# A nanobody interface with limonene-1,2-epoxide hydrolase

The target was limonene-1,2-epoxide hydrolase from Gammaproteobacteria.

Target sequence: MNQNADCLERFCWLFNSMSSDTKGDLASVYGPDVVFTDPFTTLSGREELATYFEGAYANVIQCRFTFEETIRSGTTACVSWTMHLQHRRIRGGEPIAVDGMSWLTIDNDRIVRHRDYFDAGQLLYENVPVLGAAVRWLRKHAA

Starting nanobody (the binder), numbered sequentially and not by an antibody scheme: QVQLQESGGGLVQAGGSLRLSCAASGNISSIYGMGWYRQAPGKEREFVAAILSSGDPLYADSVKGRFTISRDNAKNTVYLQMNSLKPEDTAVYYCASYSGRYWGQGTQVTVSS

All structures and binding outcomes below are computed predictions, not measurements.

## CDR3 and CDR1 at the target's strands and helix

R101D appeared to impair predicted binding. In the binder's CDR3, Arg101 had rested against target Thr66 and formed a salt bridge with target Glu68. Aspartate only grazed target Thr66 and Phe67, and was presumably too short and unsuitably charged to replace it. The starting design remained the running best.

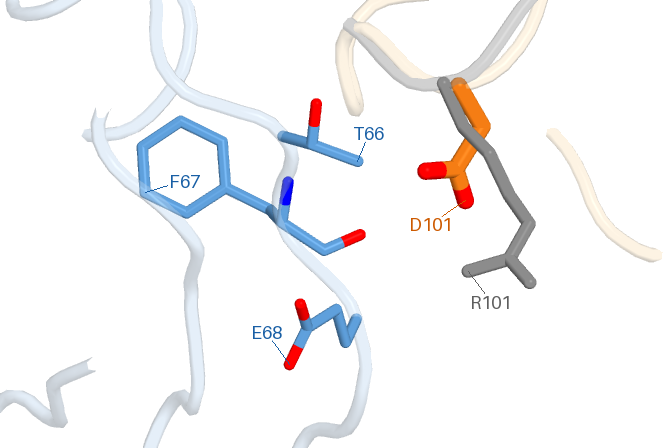
R101D near target Thr66, Phe67 and Glu68, with the old side chain in gray, the new one in orange and target residues in blue. Here and below, any dashes link polar atoms that lie close in one sampled model; only those that persist from model to model count as bonds in the text.

The G35L variant was compared with the running best, and its predicted binding was judged much worse. Gly35 of CDR1 had lain just within reach of Trp13 on the target's helix. With leucine, no reliable complex emerged, suggesting little room for a side chain there.

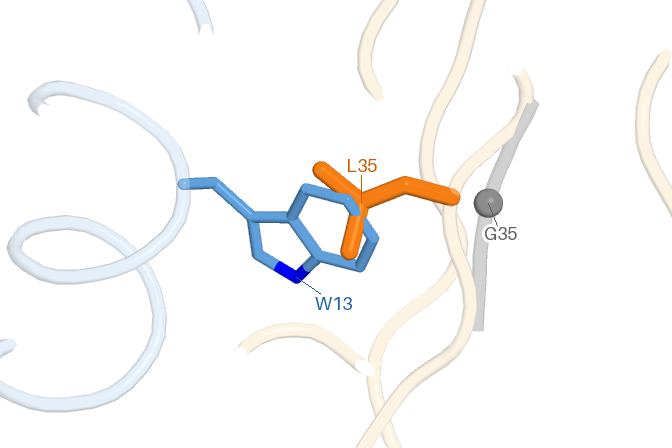
G35L laid onto the earlier design's pose, beside target Trp13.

In silico, G100L lowered affinity for the target. Gly100 of CDR3 had brushed target Asn16, Phe65 and Thr66. Leucine packed against target Asn16 and Arg64, but the binder's Arg101 lost its salt bridge to target Glu68. The added bulk may have disturbed the loop, and the edit was dropped.

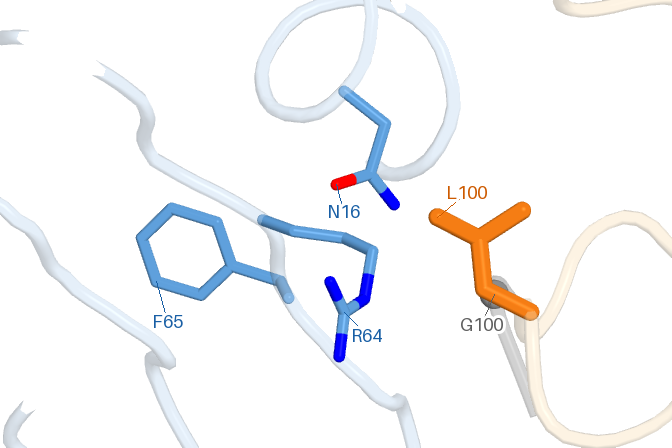
G100L with target Asn16, Arg64 and Phe65.

Per the model, S99E probably enhanced recognition of the target. Like serine, glutamate at this CDR3 position packed against target Phe67 and shared a backbone-to-backbone hydrogen bond with it. The gains lay in CDR2, where Ser54 formed a hydrogen bond to target Asp6 and Leu58 met target Arg10. Local contacts did not explain the result, although a small shift in pose might. This variant became the running best.

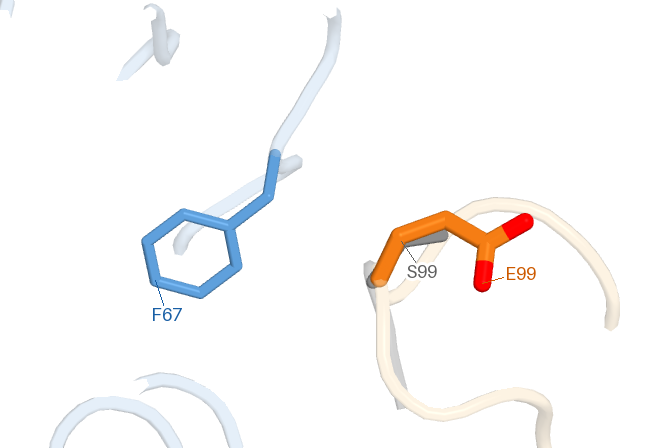
S99E beside target Phe67.

Predicted binding after R101G was, tentatively, much reduced. In the new running best, the binder's Arg101 made only marginal contact with target Phe67 and Glu68, yet glycine left the complex without a dependable pose. The arginine may have supported the shape of CDR3 more than those contacts implied.

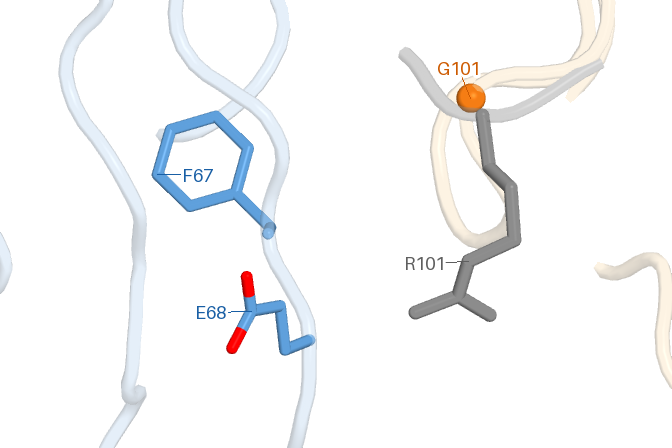
R101G laid onto the earlier design's pose, near target Phe67 and Glu68.

A96W appeared to impair predicted binding severely. Ala96, at the base of CDR3, had only skimmed target Trp13. The variant could not be placed with confidence, plausibly because a large indole ring crowded the space that the target's tryptophan occupied.

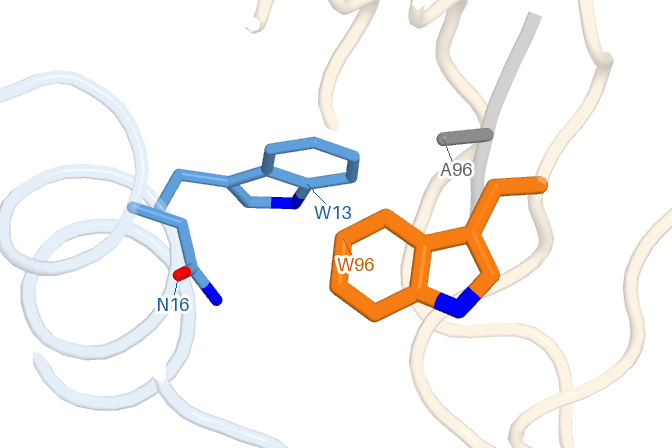
A96W with target Trp13 and Asn16.

A variant combining A96R and E99W in CDR3 was judged to have far worse predicted binding than the running best. It replaced both the small alanine near target Trp13 and the glutamate paired with the backbone of target Phe67, and no reliable arrangement resulted. Crowding at position 96 would agree with A96W, but the two edits could not be separated.

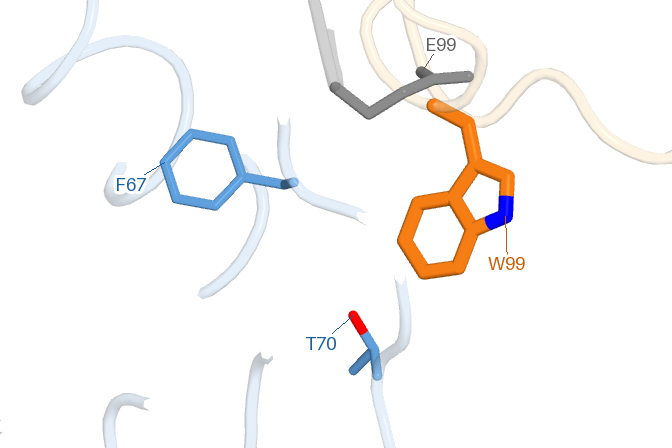
E99W laid onto the earlier design's pose, near target Phe67 and Thr70.

In silico, G100E sharply lowered affinity. The binder's Gly100 had lightly touched target Arg64, Phe65 and Thr66. Although glutamate could in principle pair with that arginine, the pose became uncertain. Together with G100L, this suggested that the loop needed glycine's small size or backbone freedom.

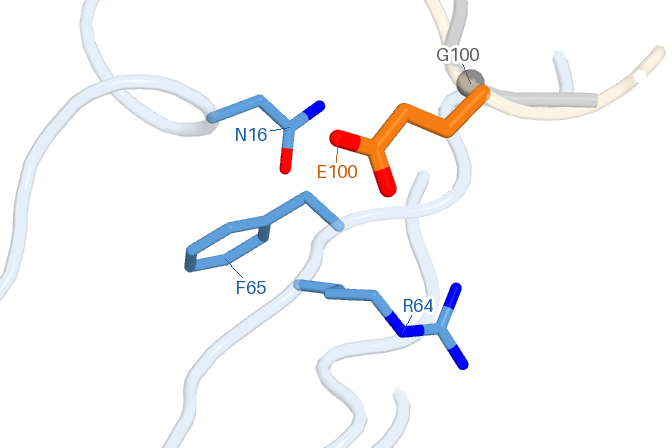
G100E with target Asn16, Arg64 and Phe65.

Per the model, Y98F probably impaired recognition, and by a wide margin. Tyr98 of CDR3 had packed against target Cys12 and Trp13, and phenylalanine kept both contacts while adding target Glu9. Elsewhere, the binder's Leu52 reached target Trp13 and its Gly100 backbone bonded to target Arg64, but the two CDR2 contacts gained with S99E disappeared. The hydroxyl may have helped set the pose, though no hydrogen bond from it explained so large a loss.

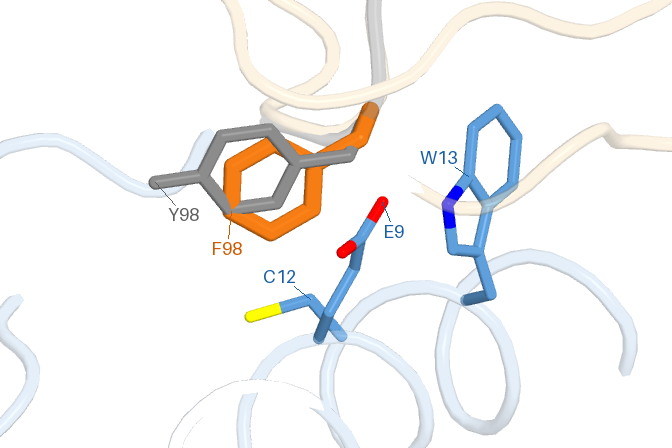
Y98F with target Glu9, Cys12 and Trp13.

## CDR2 against the helix

Predicted binding after L52M was tentatively reduced. Leu52 of CDR2 had lain across target Asp6, Glu9 and Arg10, whereas methionine reached only the latter two. The binder's Leu58 also left target Arg10, although framework Trp103 gained contact with target Arg64. The flexible, unbranched side chain probably fitted the helix less closely.

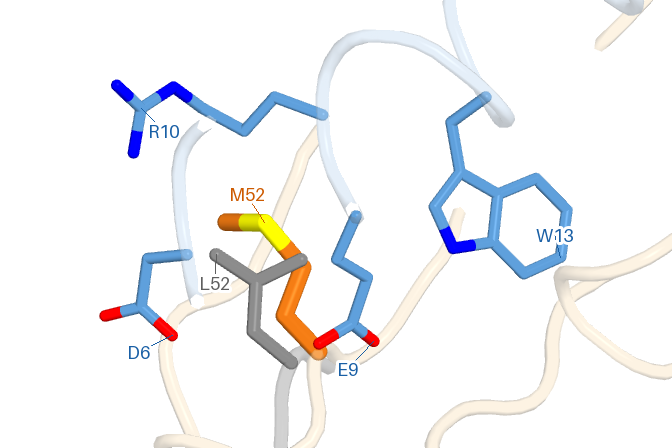
L52M with target Asp6, Glu9, Arg10 and Trp13.

L52I also appeared to weaken predicted binding. Isoleucine retained target Asp6 and Glu9 but missed Arg10. Target Arg64 gained a hydrogen bond from the binder's Gly100 backbone and packing from its Trp103, while losing packing from its Arg45. Since both replacements were hydrophobic and close to leucine in size, shape seemed to matter, and Leu52 was retained.

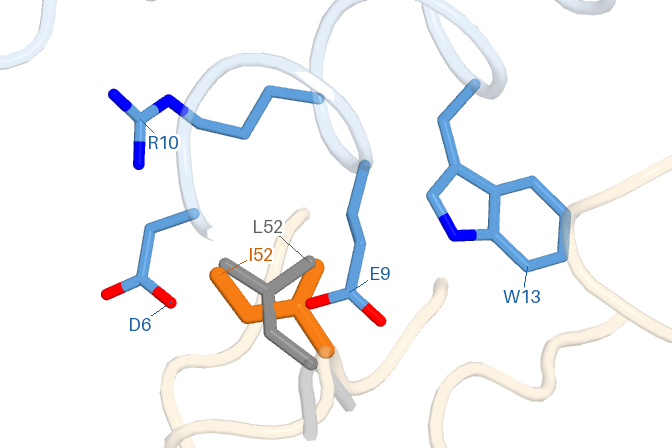
L52I with target Asp6, Glu9, Arg10 and Trp13.

## Small and polar residues across the loops

The variant carrying G35R in CDR1 and G100D in CDR3 was compared with the running best, and its predicted binding was judged far worse. The glycines had sat close to target Trp13 and to target residues 64 to 66, respectively. With charged side chains at both, no credible pose was found. Each position had already responded poorly to substitution, so either edit could have been responsible.

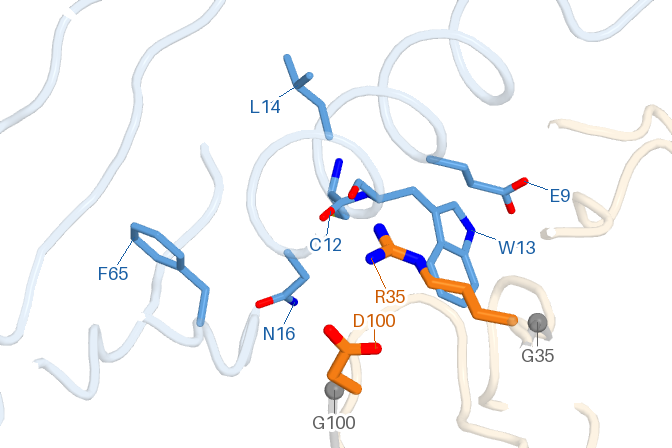
G35R and G100D laid onto the earlier design's pose, with target Glu9, Cys12, Trp13, Leu14, Asn16 and Phe65.

In silico, S54T lowered affinity. Ser54 of CDR2 had formed a hydrogen bond with target Asp6, but threonine held no consistent target contact. Its extra methyl group may have turned the hydroxyl away. New packing between the binder's Trp103 and target Arg64 evidently did not compensate.

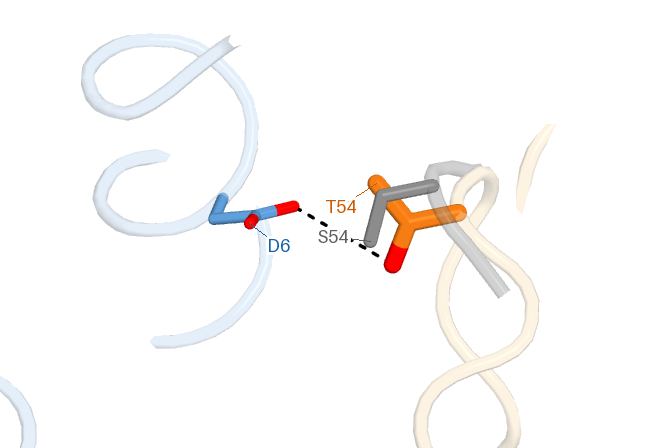
S54T near target Asp6.

Per the model, G100R probably impaired recognition greatly. Replacing the CDR3 glycine that skirted target Arg64, Phe65 and Thr66 left the pose unresolved. Repulsion from target Arg64 was possible, but leucine and glutamate had also fared poorly, so the loss of glycine itself was the simpler explanation.

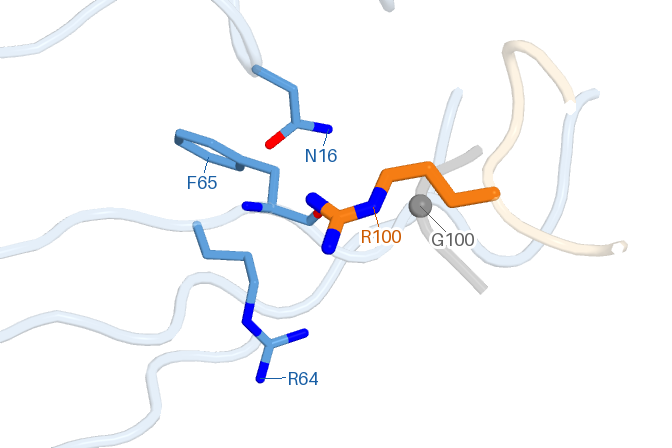
G100R with target Asn16, Arg64 and Phe65.

Predicted binding after R101A was, tentatively, far weaker. The binder's arginine had only grazed target Phe67 and Glu68, but alanine, like glycine, gave no trustworthy complex. Extra backbone flexibility therefore could not account for both results. All three replacements pointed to a need for arginine's length, its charge or both.

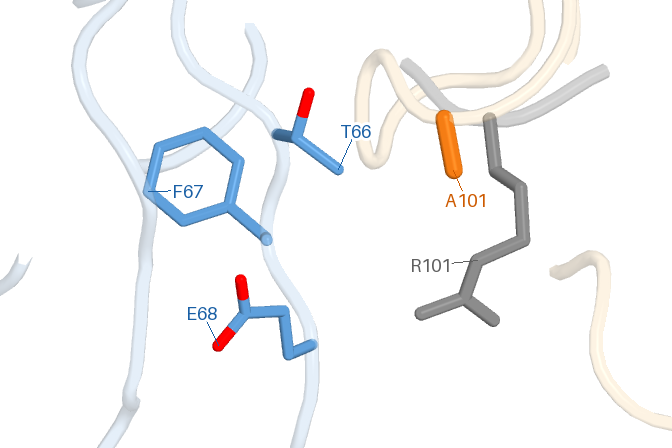
R101A with target Thr66, Phe67 and Glu68.

## CDR2 and CDR1 around the target's acidic residues

D56R appeared to improve predicted binding. Asp56 of CDR2 had sat near the like-charged target Asp6. Arginine removed that pairing and formed a salt bridge with Asp109 in a target loop, which probably outweighed its own proximity to target Arg10. In the framework, Glu44 met target Ser19, Arg45 bonded to the backbone of target Asn16, and Trp103 replaced Arg45 in packing against target Arg64. The binder's Leu52 lost contact with target Glu9. This variant became the running best.

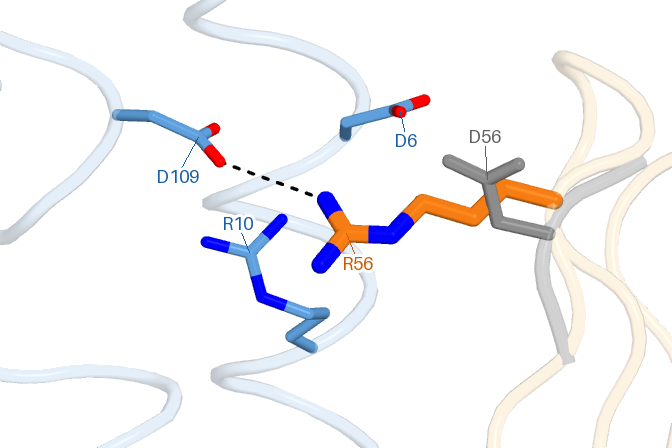
D56R with target Asp6, Arg10 and Asp109.

The G33K variant was judged much worse in predicted binding than the running best. Gly33 of CDR1 had lain at the edge of target Glu9 and Trp13. Lysine might have complemented the glutamate, but no stable placement was obtained, suggesting that space or backbone geometry mattered more than charge.

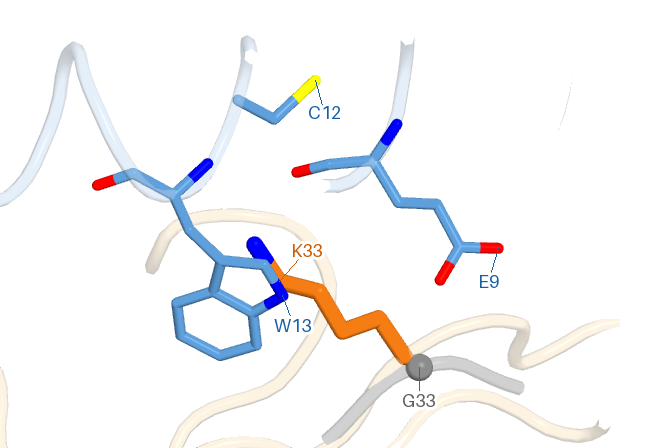
G33K laid onto the earlier design's pose, with target Glu9, Cys12 and Trp13.

In silico, Y32M and S53T together raised affinity. Neither tyrosine nor methionine at CDR1 position 32 made a persistent target contact at this stage. In CDR2, threonine preserved serine's backbone and side-chain hydrogen bonds to target Glu9, and the neighboring Leu52 regained its packing against that residue. The loop may have settled more closely on the helix, but neither edit could be credited alone. Both were carried forward.

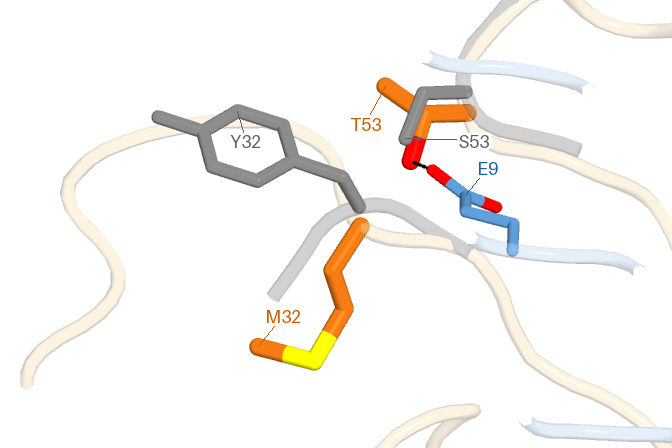
S53T and Y32M, with target Glu9.

## The interface as a whole

The best design overall carried Y32M, S53T, D56R and S99E. Its modelled interface was confident, and its predicted binding was far better than that of the starting nanobody.

Final sequence: QVQLQESGGGLVQAGGSLRLSCAASGNISSIMGMGWYRQAPGKEREFVAAILTSGRPLYADSVKGRFTISRDNAKNTVYLQMNSLKPEDTAVYYCASYEGRYWGQGTQVTVSS

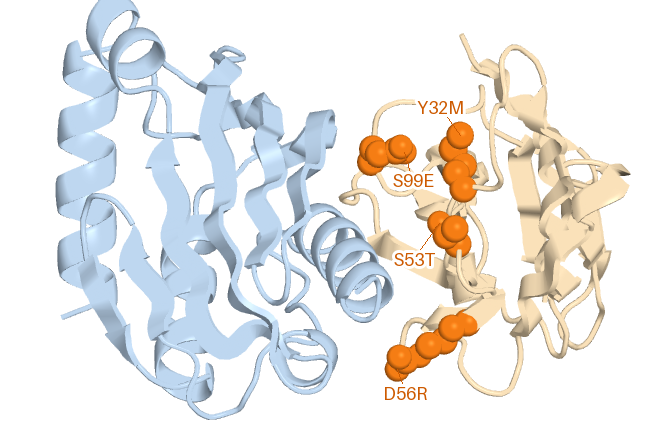
The final complex, with the target in pale blue, the binder in pale orange and side chains that differ from the start as orange spheres.

The predictions favored a binder that surrounded target Trp13 with aromatic and hydrophobic residues, here Tyr37, Phe47, Ala50, Leu58 and Tyr98. Tyrosine was strongly preferred to phenylalanine at position 98. Along the same helix, the preferred CDR2 offered leucine at 52 for packing, a small hydroxyl side chain at 53 for target Glu9, serine at 54 for target Asp6, and arginine at 56 to reach target Asp109.

At the target's strand, the favored CDR3 paired the backbone of Glu99 with target Phe67 and kept Arg101, which in the final model packed against target Thr66 and bonded to the backbone of Phe67 and Glu68. Framework Glu44 and Trp103 added contacts with target Ser19 and Ser20 and with target Arg64, respectively, though neither was varied.

The predictions disfavored enlarging the binder's Gly33, Gly35, Ala96 or Gly100, shortening Arg101, and keeping an acidic residue at 56 beside target Asp6. Even conservative replacements at positions 52, 54 and 98 weakened modelled binding.